# Nanobody variants against UPF0311 protein HOC_18494

The target is the bacterial UPF0311 protein HOC_18494.

Target sequence: MQLVPLLTFRNELAAVQPIGDTPFGHRITYIIGEGRFEGERLRGRILPGGGDWMIKGANGLARLDVRKTFATDDDALIHVTYTGLYKFNDEVDARLAAGHDCEFGETLFLSQMQFETSHPEYAWLNETLAIGEGRETRTGVEYRVFAIDPLLQ

Starting nanobody, numbered sequentially along the chain: QVQLVESGGGSVQAGGSLRLSCAASGYTVSTRNNGWFRQAPGKEREGVAALVIKNGNTYYADSVKGRFTVSLDNAKNTVYLQMNSLKPEDTALYYCAAGPPGFYNVFSESDYDYWGQGTQVTVSA

Predicted structure:
């Protein structure tokens, strides 16, 4: 198998719901705002109303748990589901709070992604698994997303 | 319409403590970054403490680190600044501010949209 570029996306954060320390970990629910995605085979908007049900455990390690909808420029709707790992990092967090940008790879920020659609032009996504590498942005998140090509014979 | 109202200021001797309150209306305090700024006579207004809602972390200027603490009370829709071990240098007019959720220079005024009128803190030697 090999990784091939699929798309990049960037979305805003619409709201934060800090559940706080529970018996299961430190919970923050993020409400996903608007965004865009772009790749060679598809491009469009990220619809508001998705969420990330993030839970932070020990040593700054968090699990991401995300659902959102992509709307292509030619009116296809794609359900996007991903889970992942994020490592909170005091040095990165301090730079972000000082107004500096964060680069890809400055902390653990990786997700596995799945897609679902009934639109015939994008049905190939139903058989696609992908890996995303993310970074924090000022207002949300940015991902570079790579499809896993199984190299079937 | 958004309003922020500070209270809890007053006079205290050096080494004392005060808790400032910032009562918010027109938004929920847990949906925005919350910052505390102060302005001493003849000086520029400076950021002293902030809560970044996106990661849940608090940040402090070096001059107050270890002495000041920011917290939220969601039930009262209020932000607090607990000030311990006060020094005469802490004498200033203290403002609370609210900005969009996200990352930016939290001690810079430029990204904060809403401001209170301020509450005076006076620390005598």
């Amino acid at each position: 198998m090999q990784l091939v570029p699929l798309l990049t996306f960037r979305n805003e954060l619409a709201a934060v719901q800090p559940i706080g320390d529970t018996p299961f970990g430190h919970r923050i629910t993020y409400i996903i705002g608007e965004g865009r995605f772009e790749g060679e085979r598809l491009r469009g908007r990220i619809l508001p109303g998705g969420g990330d049900w993030m839970i932070k455990g020990a040593n700054g390690l968090a699990r991401l748990d995300v659902r959102k909808t992509f709307a292509t420029d030619d009116d296809a709707l794609i359900h996007v589901t991903y889970t992942g790992l994020y490592k909170f990092n005091d040095e990165v967090d301090a730079r972000l709070a000082a107004g500096h940008d964060c680069e890809f790879g400055e902390t653990l920020f990786l997700s596995q992604m799945q897609f679902e659609t009934s639109h015939p032009e994008y049905a190939w996504l139903n058989e696609t698994l992908a890996i995303g590498e993310g970074r924090e942005t000022r207002t949300g998140v940015e991902y570079r997303v790579f499809a896993i090509d199984p190299l079937l014979q | 319409q958004v309003q922020l109202v500070e209270s809890g200021g007053g006079s205290v001797q050096a080494g004392g403590s005060l808790r400032l309150s910032c009562a918010a209306s027109g938004y929920t305090v847990s949906t925005r970054n919350n910052g505390w700024f102060r302005q001493a006579p003849g000086k520029e207004r400076e950021g002293v403490a902030a809560l970044v809602i996106k990661n849940g972390n608090t940040y402090y200027a070096d001059s107050v680190k270890g002495r000041f603490t920011v917290s939220l009370d969601n039930a009262k829709n209020t932000v607090y600044l607990q000030m311990n071990s006060l020094k005469p240098e802490d004498t200033a007019l203290y403002y609370c501010a609210a900005g969009p959720p996200g990352f930016y220079n939290v001690f810079s005024e430029s990204d904060y949209d809403y401001w209170g009128q301020g509450t005076q803190v006076t620390v005598s030697a």

All structures and binding outcomes here are computed predictions, and none has been tested by experiment.

## CDR2 and the neighboring loops

The first variant is S30E+N55S. In the starting design, S30 of CDR1 rests against target P18, and N55 of CDR2 against target F88. The variant is predicted to bind worse, so the start remains the reference, the best design so far. E30 still meets P18, but S55 only grazes target I28, K56 and F88. The shorter serine may cover the aromatic ring less well, though the two edits are not separated.

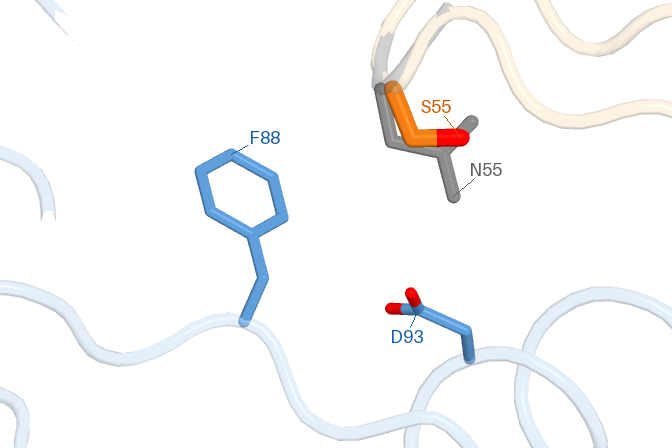
N55S beside target F88 and D93, with the old side chain in gray, the new one in orange and target residues in blue. Here and below, any dashes link polar atoms that lie close in one sampled model; the discussion ignores those that don't recur across predictions.

I53L+D111E alters a CDR2 residue lying against target V16 and a CDR3 residue forming a salt bridge with target R138. Predicted affinity rises, and both edits enter the reference. L53 keeps the V16 contact, E111 keeps the salt bridge, and the binder's Y104 gains a backbone hydrogen bond to target L96. That bond also appears with S30E+N55S, so it is no guarantee of a gain. The longer glutamate may reach R138 more comfortably, but leucine could contribute too.

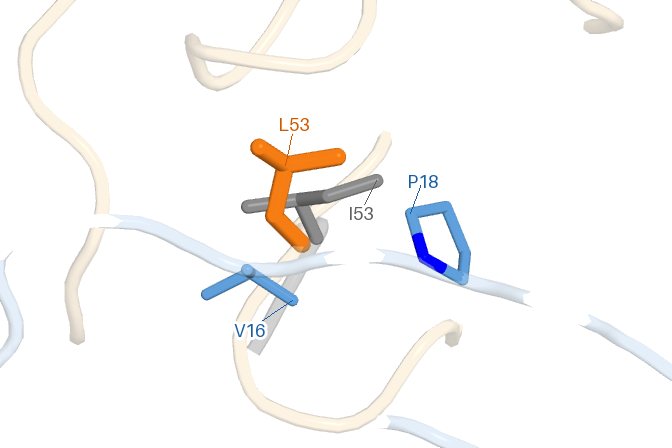
I53L beside target V16 and P18.

In N57Y+V106Q, the outgoing N57 hydrogen-bonds to target D93, while V106 lies against target A97 and shares a backbone hydrogen bond with it. The variant is predicted to bind far worse. It has no reliable docked position, so new contacts cannot be assigned. Both replacements are larger than the originals and might crowd the target helix that carries D93 and A97.

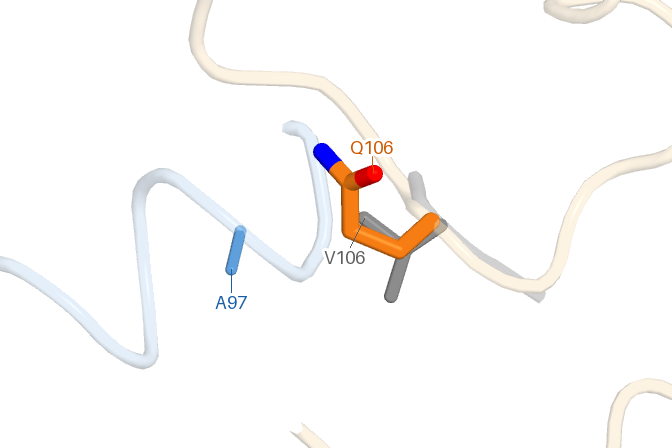
V106Q beside target A97.

G56I+Y104R replaces a CDR2 glycine that just brushes target I28, and the CDR3 tyrosine that lies against target R138 while its backbone bonds to L96. The result is a large predicted loss. I56 packs against target P18 and I28, and R104 meets target T139 but brings its positive charge close to R138. The binder's K54 also loses contacts with target T137 and G140. Charge repulsion is a plausible cause, as is strain from putting a branched residue in place of a flexible glycine.

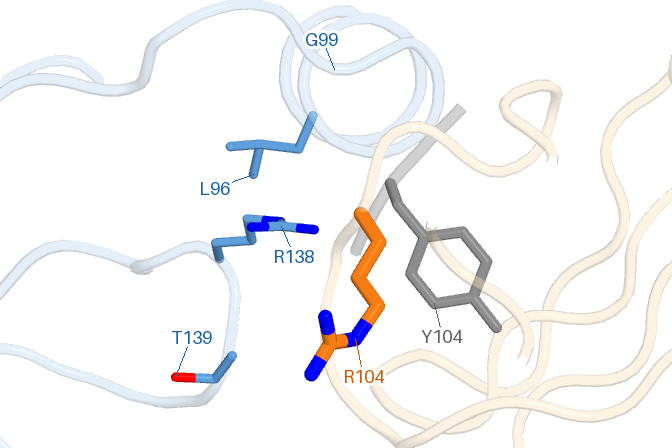
Y104R among target L96, G99, R138 and T139.

## CDR3 and the target surface around L96 and R138

F103G removes a ring that sits against target L96 and E136, at a position whose backbone hydrogen-bonds to that of R138. Predicted affinity falls sharply, and the model finds no dependable placement for the binder. Glycine can still make backbone bonds, but it leaves the ring's space empty and loosens the loop. This single edit suggests that the side chain at 103 anchors CDR3.

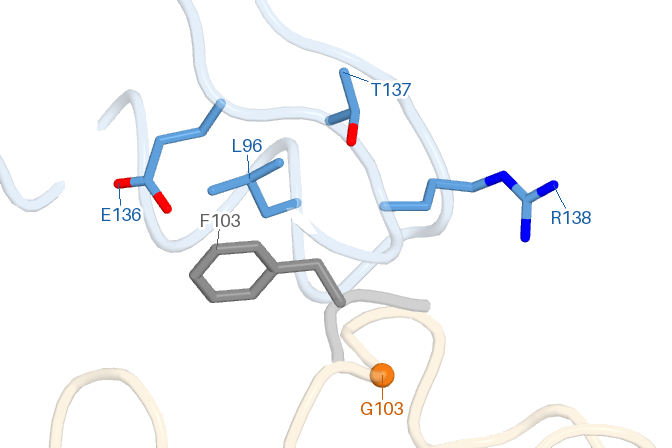
F103G among target L96, E136, T137 and R138.

G102M+N105I changes a glycine in light contact with target R138 and an asparagine resting on target A98. This variant is predicted to bind much more weakly, with no trustworthy arrangement of the complex. The loop may need glycine's small size or flexibility at 102, or may not accommodate a branched residue at 105. The pairing leaves this unresolved.

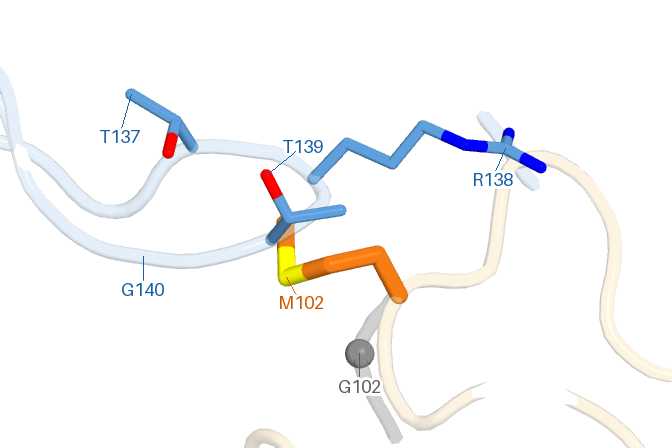
G102M near target T137, R138, T139 and G140, with the variant laid onto the reference pose.

Y59S+E111L replaces the CDR2 tyrosine lying on target A97 and the glutamate paired with target R138. Predicted binding is far worse, and the binder's position becomes uncertain. Serine offers little of the ring's surface and leucine cannot form a salt bridge, so the variant probably gives up supports on both the helix and the R138 loop.

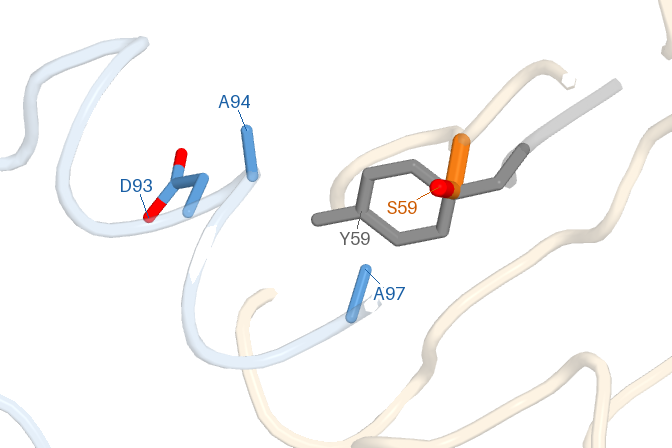
Y59S beside target D93, A94 and A97.

F103Y adds a hydroxyl to the ring that contacts target L96 and E136. The variant is predicted to bind more tightly and becomes the reference. Y103 keeps the same packing and the backbone bond to R138, so the contacts do not explain the gain. A ring with a polar tip may suit a site bordered by both a leucine and a glutamate.

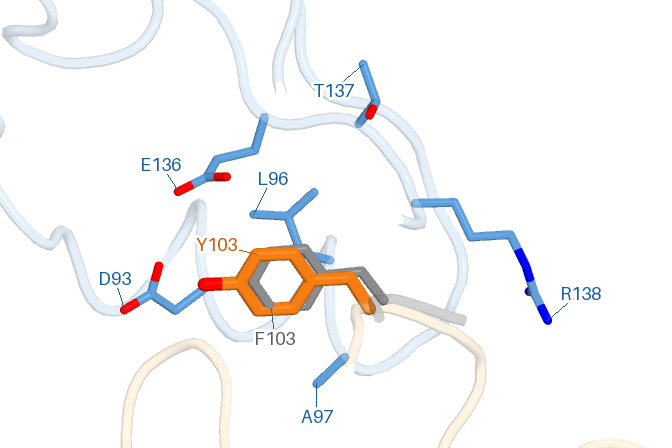
F103Y among target D93, L96, A97, E136, T137 and R138.

Y103N+Y104N replaces both adjacent tyrosines, the first lying on target L96 and E136 and the second on R138. A large predicted loss follows. N103 only skims target R138 and T139, while N104 takes over the L96 contact and the backbone bond to R138 and also bonds to the backbone of T137. The loop appears to shift, and its new polar contacts apparently cannot make up for the missing aromatic surface.

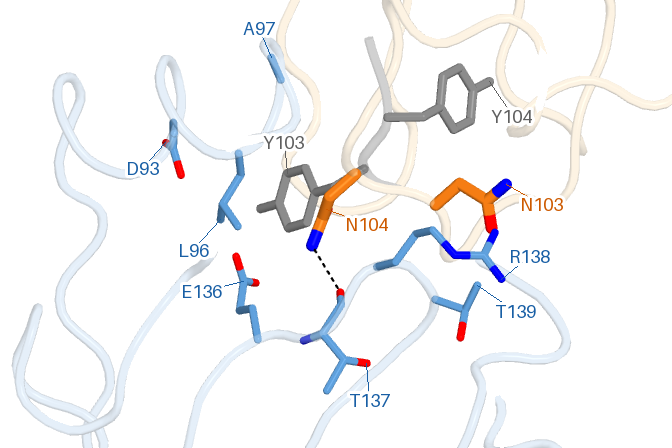
Y103N+Y104N among target D93, L96, A97, E136, T137, R138 and T139.

Y103S+Y104W edits the same pair, exchanging the ring on target L96 and E136 for a small residue and the ring on R138 for a larger one. Predicted affinity falls steeply. S103 hardly reaches R138, whereas W104 packs against target D93, L96, E136 and R138 and hydrogen-bonds to the last two. The binder's N105 moves from target A98 to G99. Tryptophan seems to occupy the vacated site at the cost of rearranging the loop, so an extensive set of contacts need not mean a better fit.

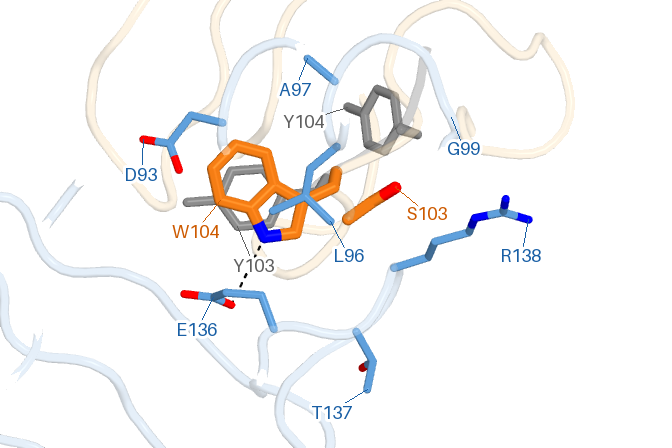
Y103S+Y104W among target D93, L96, A97, G99, E136, T137 and R138.

## The R138 side chain and the target helix

E111L, now on its own, replaces the salt-bridge partner of target R138. The variant is predicted to bind much worse. L111 makes no lasting contact with the target, and packing against R138 passes from the binder's Y104 to Y103. Leucine is similar in size to glutamate but uncharged, so the lost charge pair is the likely cause. This edit may also account for much of the predicted loss with Y59S+E111L.

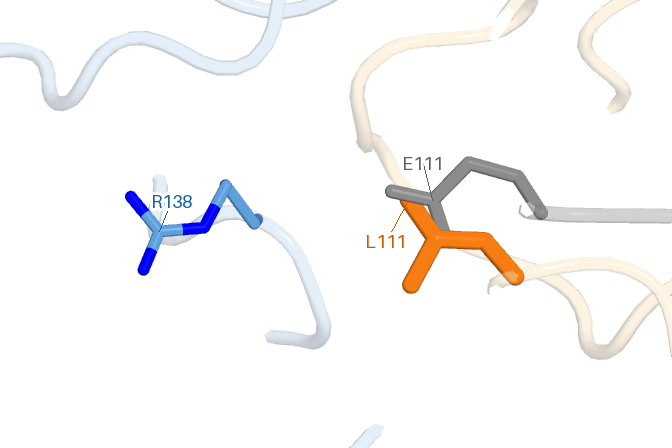
E111L beside target R138.

Y59N+E111G changes that same salt-bridge residue together with Y59, which in the current reference spans target D93, A94 and A97. The predicted loss is large. N59 keeps only a faint contact with A97, G111 has no stable partner, and Y104 leaves R138, although the binder's Y103 gains a hydrogen bond to target E136. Removing the acid could suffice to explain the result, so the cost of shrinking Y59 remains uncertain.

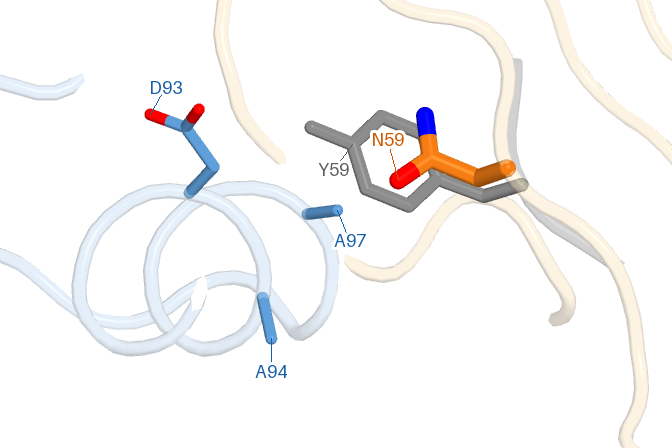
Y59N beside target D93, A94 and A97.

T31M+Y104M puts methionine in place of a CDR1 threonine that grazes target V16 and the tyrosine lying against target R138. Predicted affinity falls. M31 still only grazes V16, and M104 makes glancing contacts with target L96 through G99 and R138. The binder's K54 gains packing on target Y30 and loses its bond to the T137 backbone. A flexible chain at 104 may support the loop less well than tyrosine does.

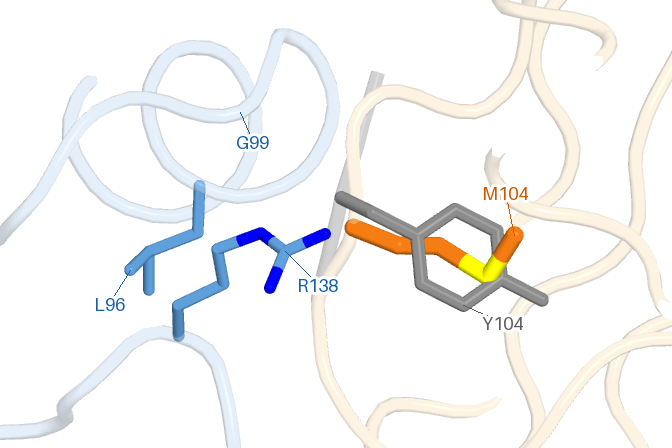
Y104M among target L96, G99 and R138.

Y59M+Y103F replaces the ring covering target D93, A94 and A97 and removes the hydroxyl from the ring on L96 and E136. The variant is predicted to bind far more weakly, and no convincing docked structure emerges. Earlier references dock with F103, so suspicion falls mainly on Y59M. Methionine may be a poor substitute for a flat ring against the helix's small alanines.

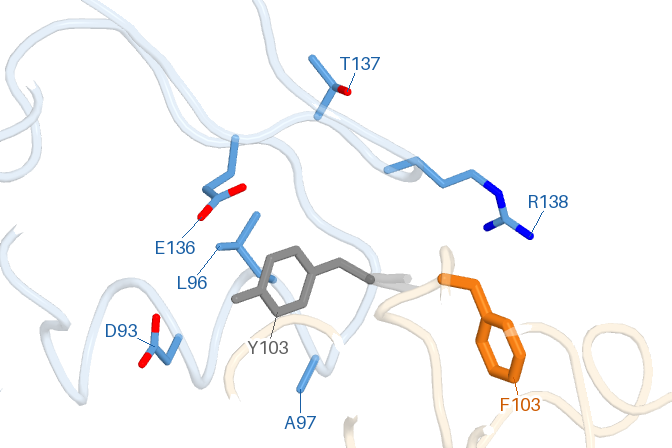
Y103F among target D93, L96, A97, E136, T137 and R138, with the variant laid onto the reference pose.

## CDR1 and the target strand from V16 to P18

T31M+L53T changes two residues facing target V16, which T31 touches lightly and L53 packs against. The outcome is a predicted gain, and both edits are carried forward. M31 brushes target V16, Q17 and P18, while T53 keeps the V16 contact, showing that a smaller, partly polar residue can serve here. As with T31M+Y104M, the binder's K54 trades its T137 bond for packing on target Y30. Y104 also stops packing on R138, so neither lost contact seems essential. The contacts do not reveal which edit supplies the gain.

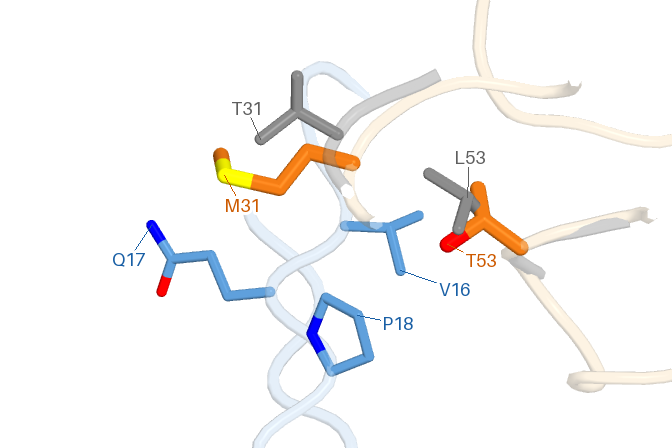
T31M+L53T beside target V16, Q17 and P18.

S30R+E111D enlarges a serine now only just touching target P18 and shortens the acid paired with target R138. Predicted binding is much weaker. R30 packs against P18, but D111 holds no steady contact, and the binder's Y104 loses its backbone bond to target L96. Aspartate does form the salt bridge in the starting design, so its reach may be marginal and depend on the surrounding residues. R30 may also shift the binder.

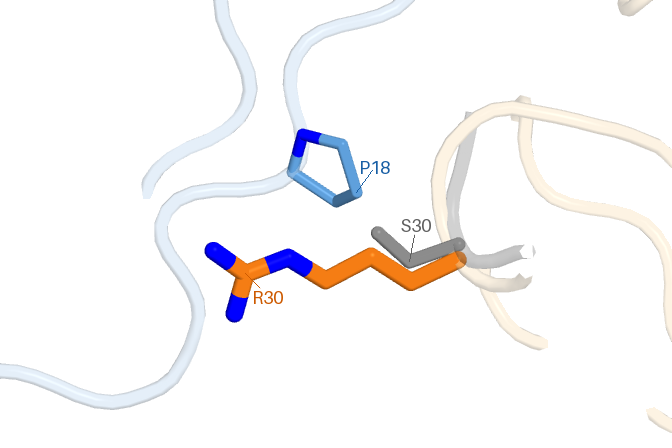
S30R beside target P18.

S30F+V52F places aromatic rings at two lightly engaged positions, S30 near target P18 and V52 near target A97. Predicted affinity drops substantially. F30 packs on P18, but F52 finds no consistent target contact. The binder's N57 bonds to target D93, while N55, Y59 and P101 lose packing on target F88, A94 and V16, respectively. These scattered losses suggest that the added bulk displaces the loops.

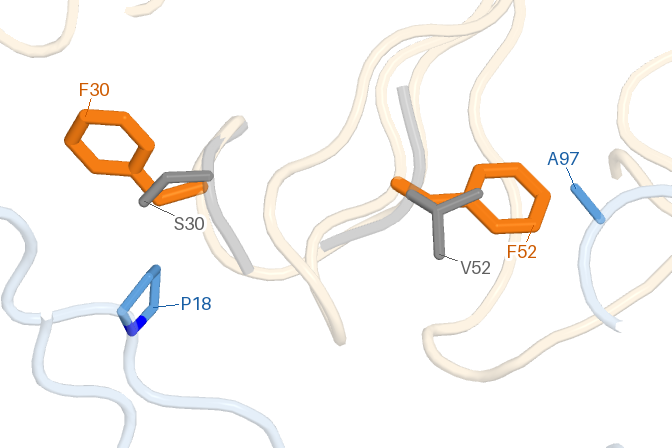
S30F+V52F near target P18 and A97.

## The interface as a whole

The best design is the T31M+L53T variant, which differs from the start by T31M+I53T+F103Y+D111E. It is predicted to bind far better than the starting nanobody, and its interface is modelled with confidence.

Final sequence: QVQLVESGGGSVQAGGSLRLSCAASGYTVSMRNNGWFRQAPGKEREGVAALVTKNGNTYYADSVKGRFTVSLDNAKNTVYLQMNSLKPEDTALYYCAAGPPGYYNVFSESEYDYWGQGTQVTVSA

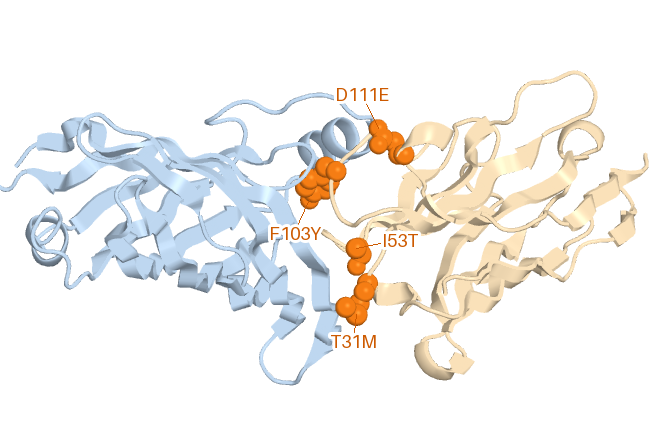
The final complex, with the target in pale blue, the binder in pale orange and side chains that differ from the start as orange spheres.

The predictions favor an aromatic residue at binder position 103, preferably tyrosine, against target L96 and E136, and an acid at 111, preferably glutamate, paired with target R138. These preferences have support from single edits. Paired edits also favor keeping Y59 across the helix at target D93, A94 and A97, and tyrosine at 104, whose backbone bonds to target L96.

Around these, the binder's K54, never edited, forms a salt bridge with target E136, packs on L13 and Y30, and hydrogen-bonds to Y30 and G140. Binder N55 rests on target F88, N105 on A98 and V106 on A97, the last with a backbone bond. Target V16 is covered by binder P101 and by position 53, which accepts isoleucine, leucine or threonine, the last alongside M31 in the best design.

The predictions disfavor small residues at 103 and uncharged ones at 111. With less certainty, because the edits come in pairs, they also disfavor a positive charge at 104 next to target R138, replacing the glycines at 56 and 102, and added bulk at 30, 52, 57 or 106.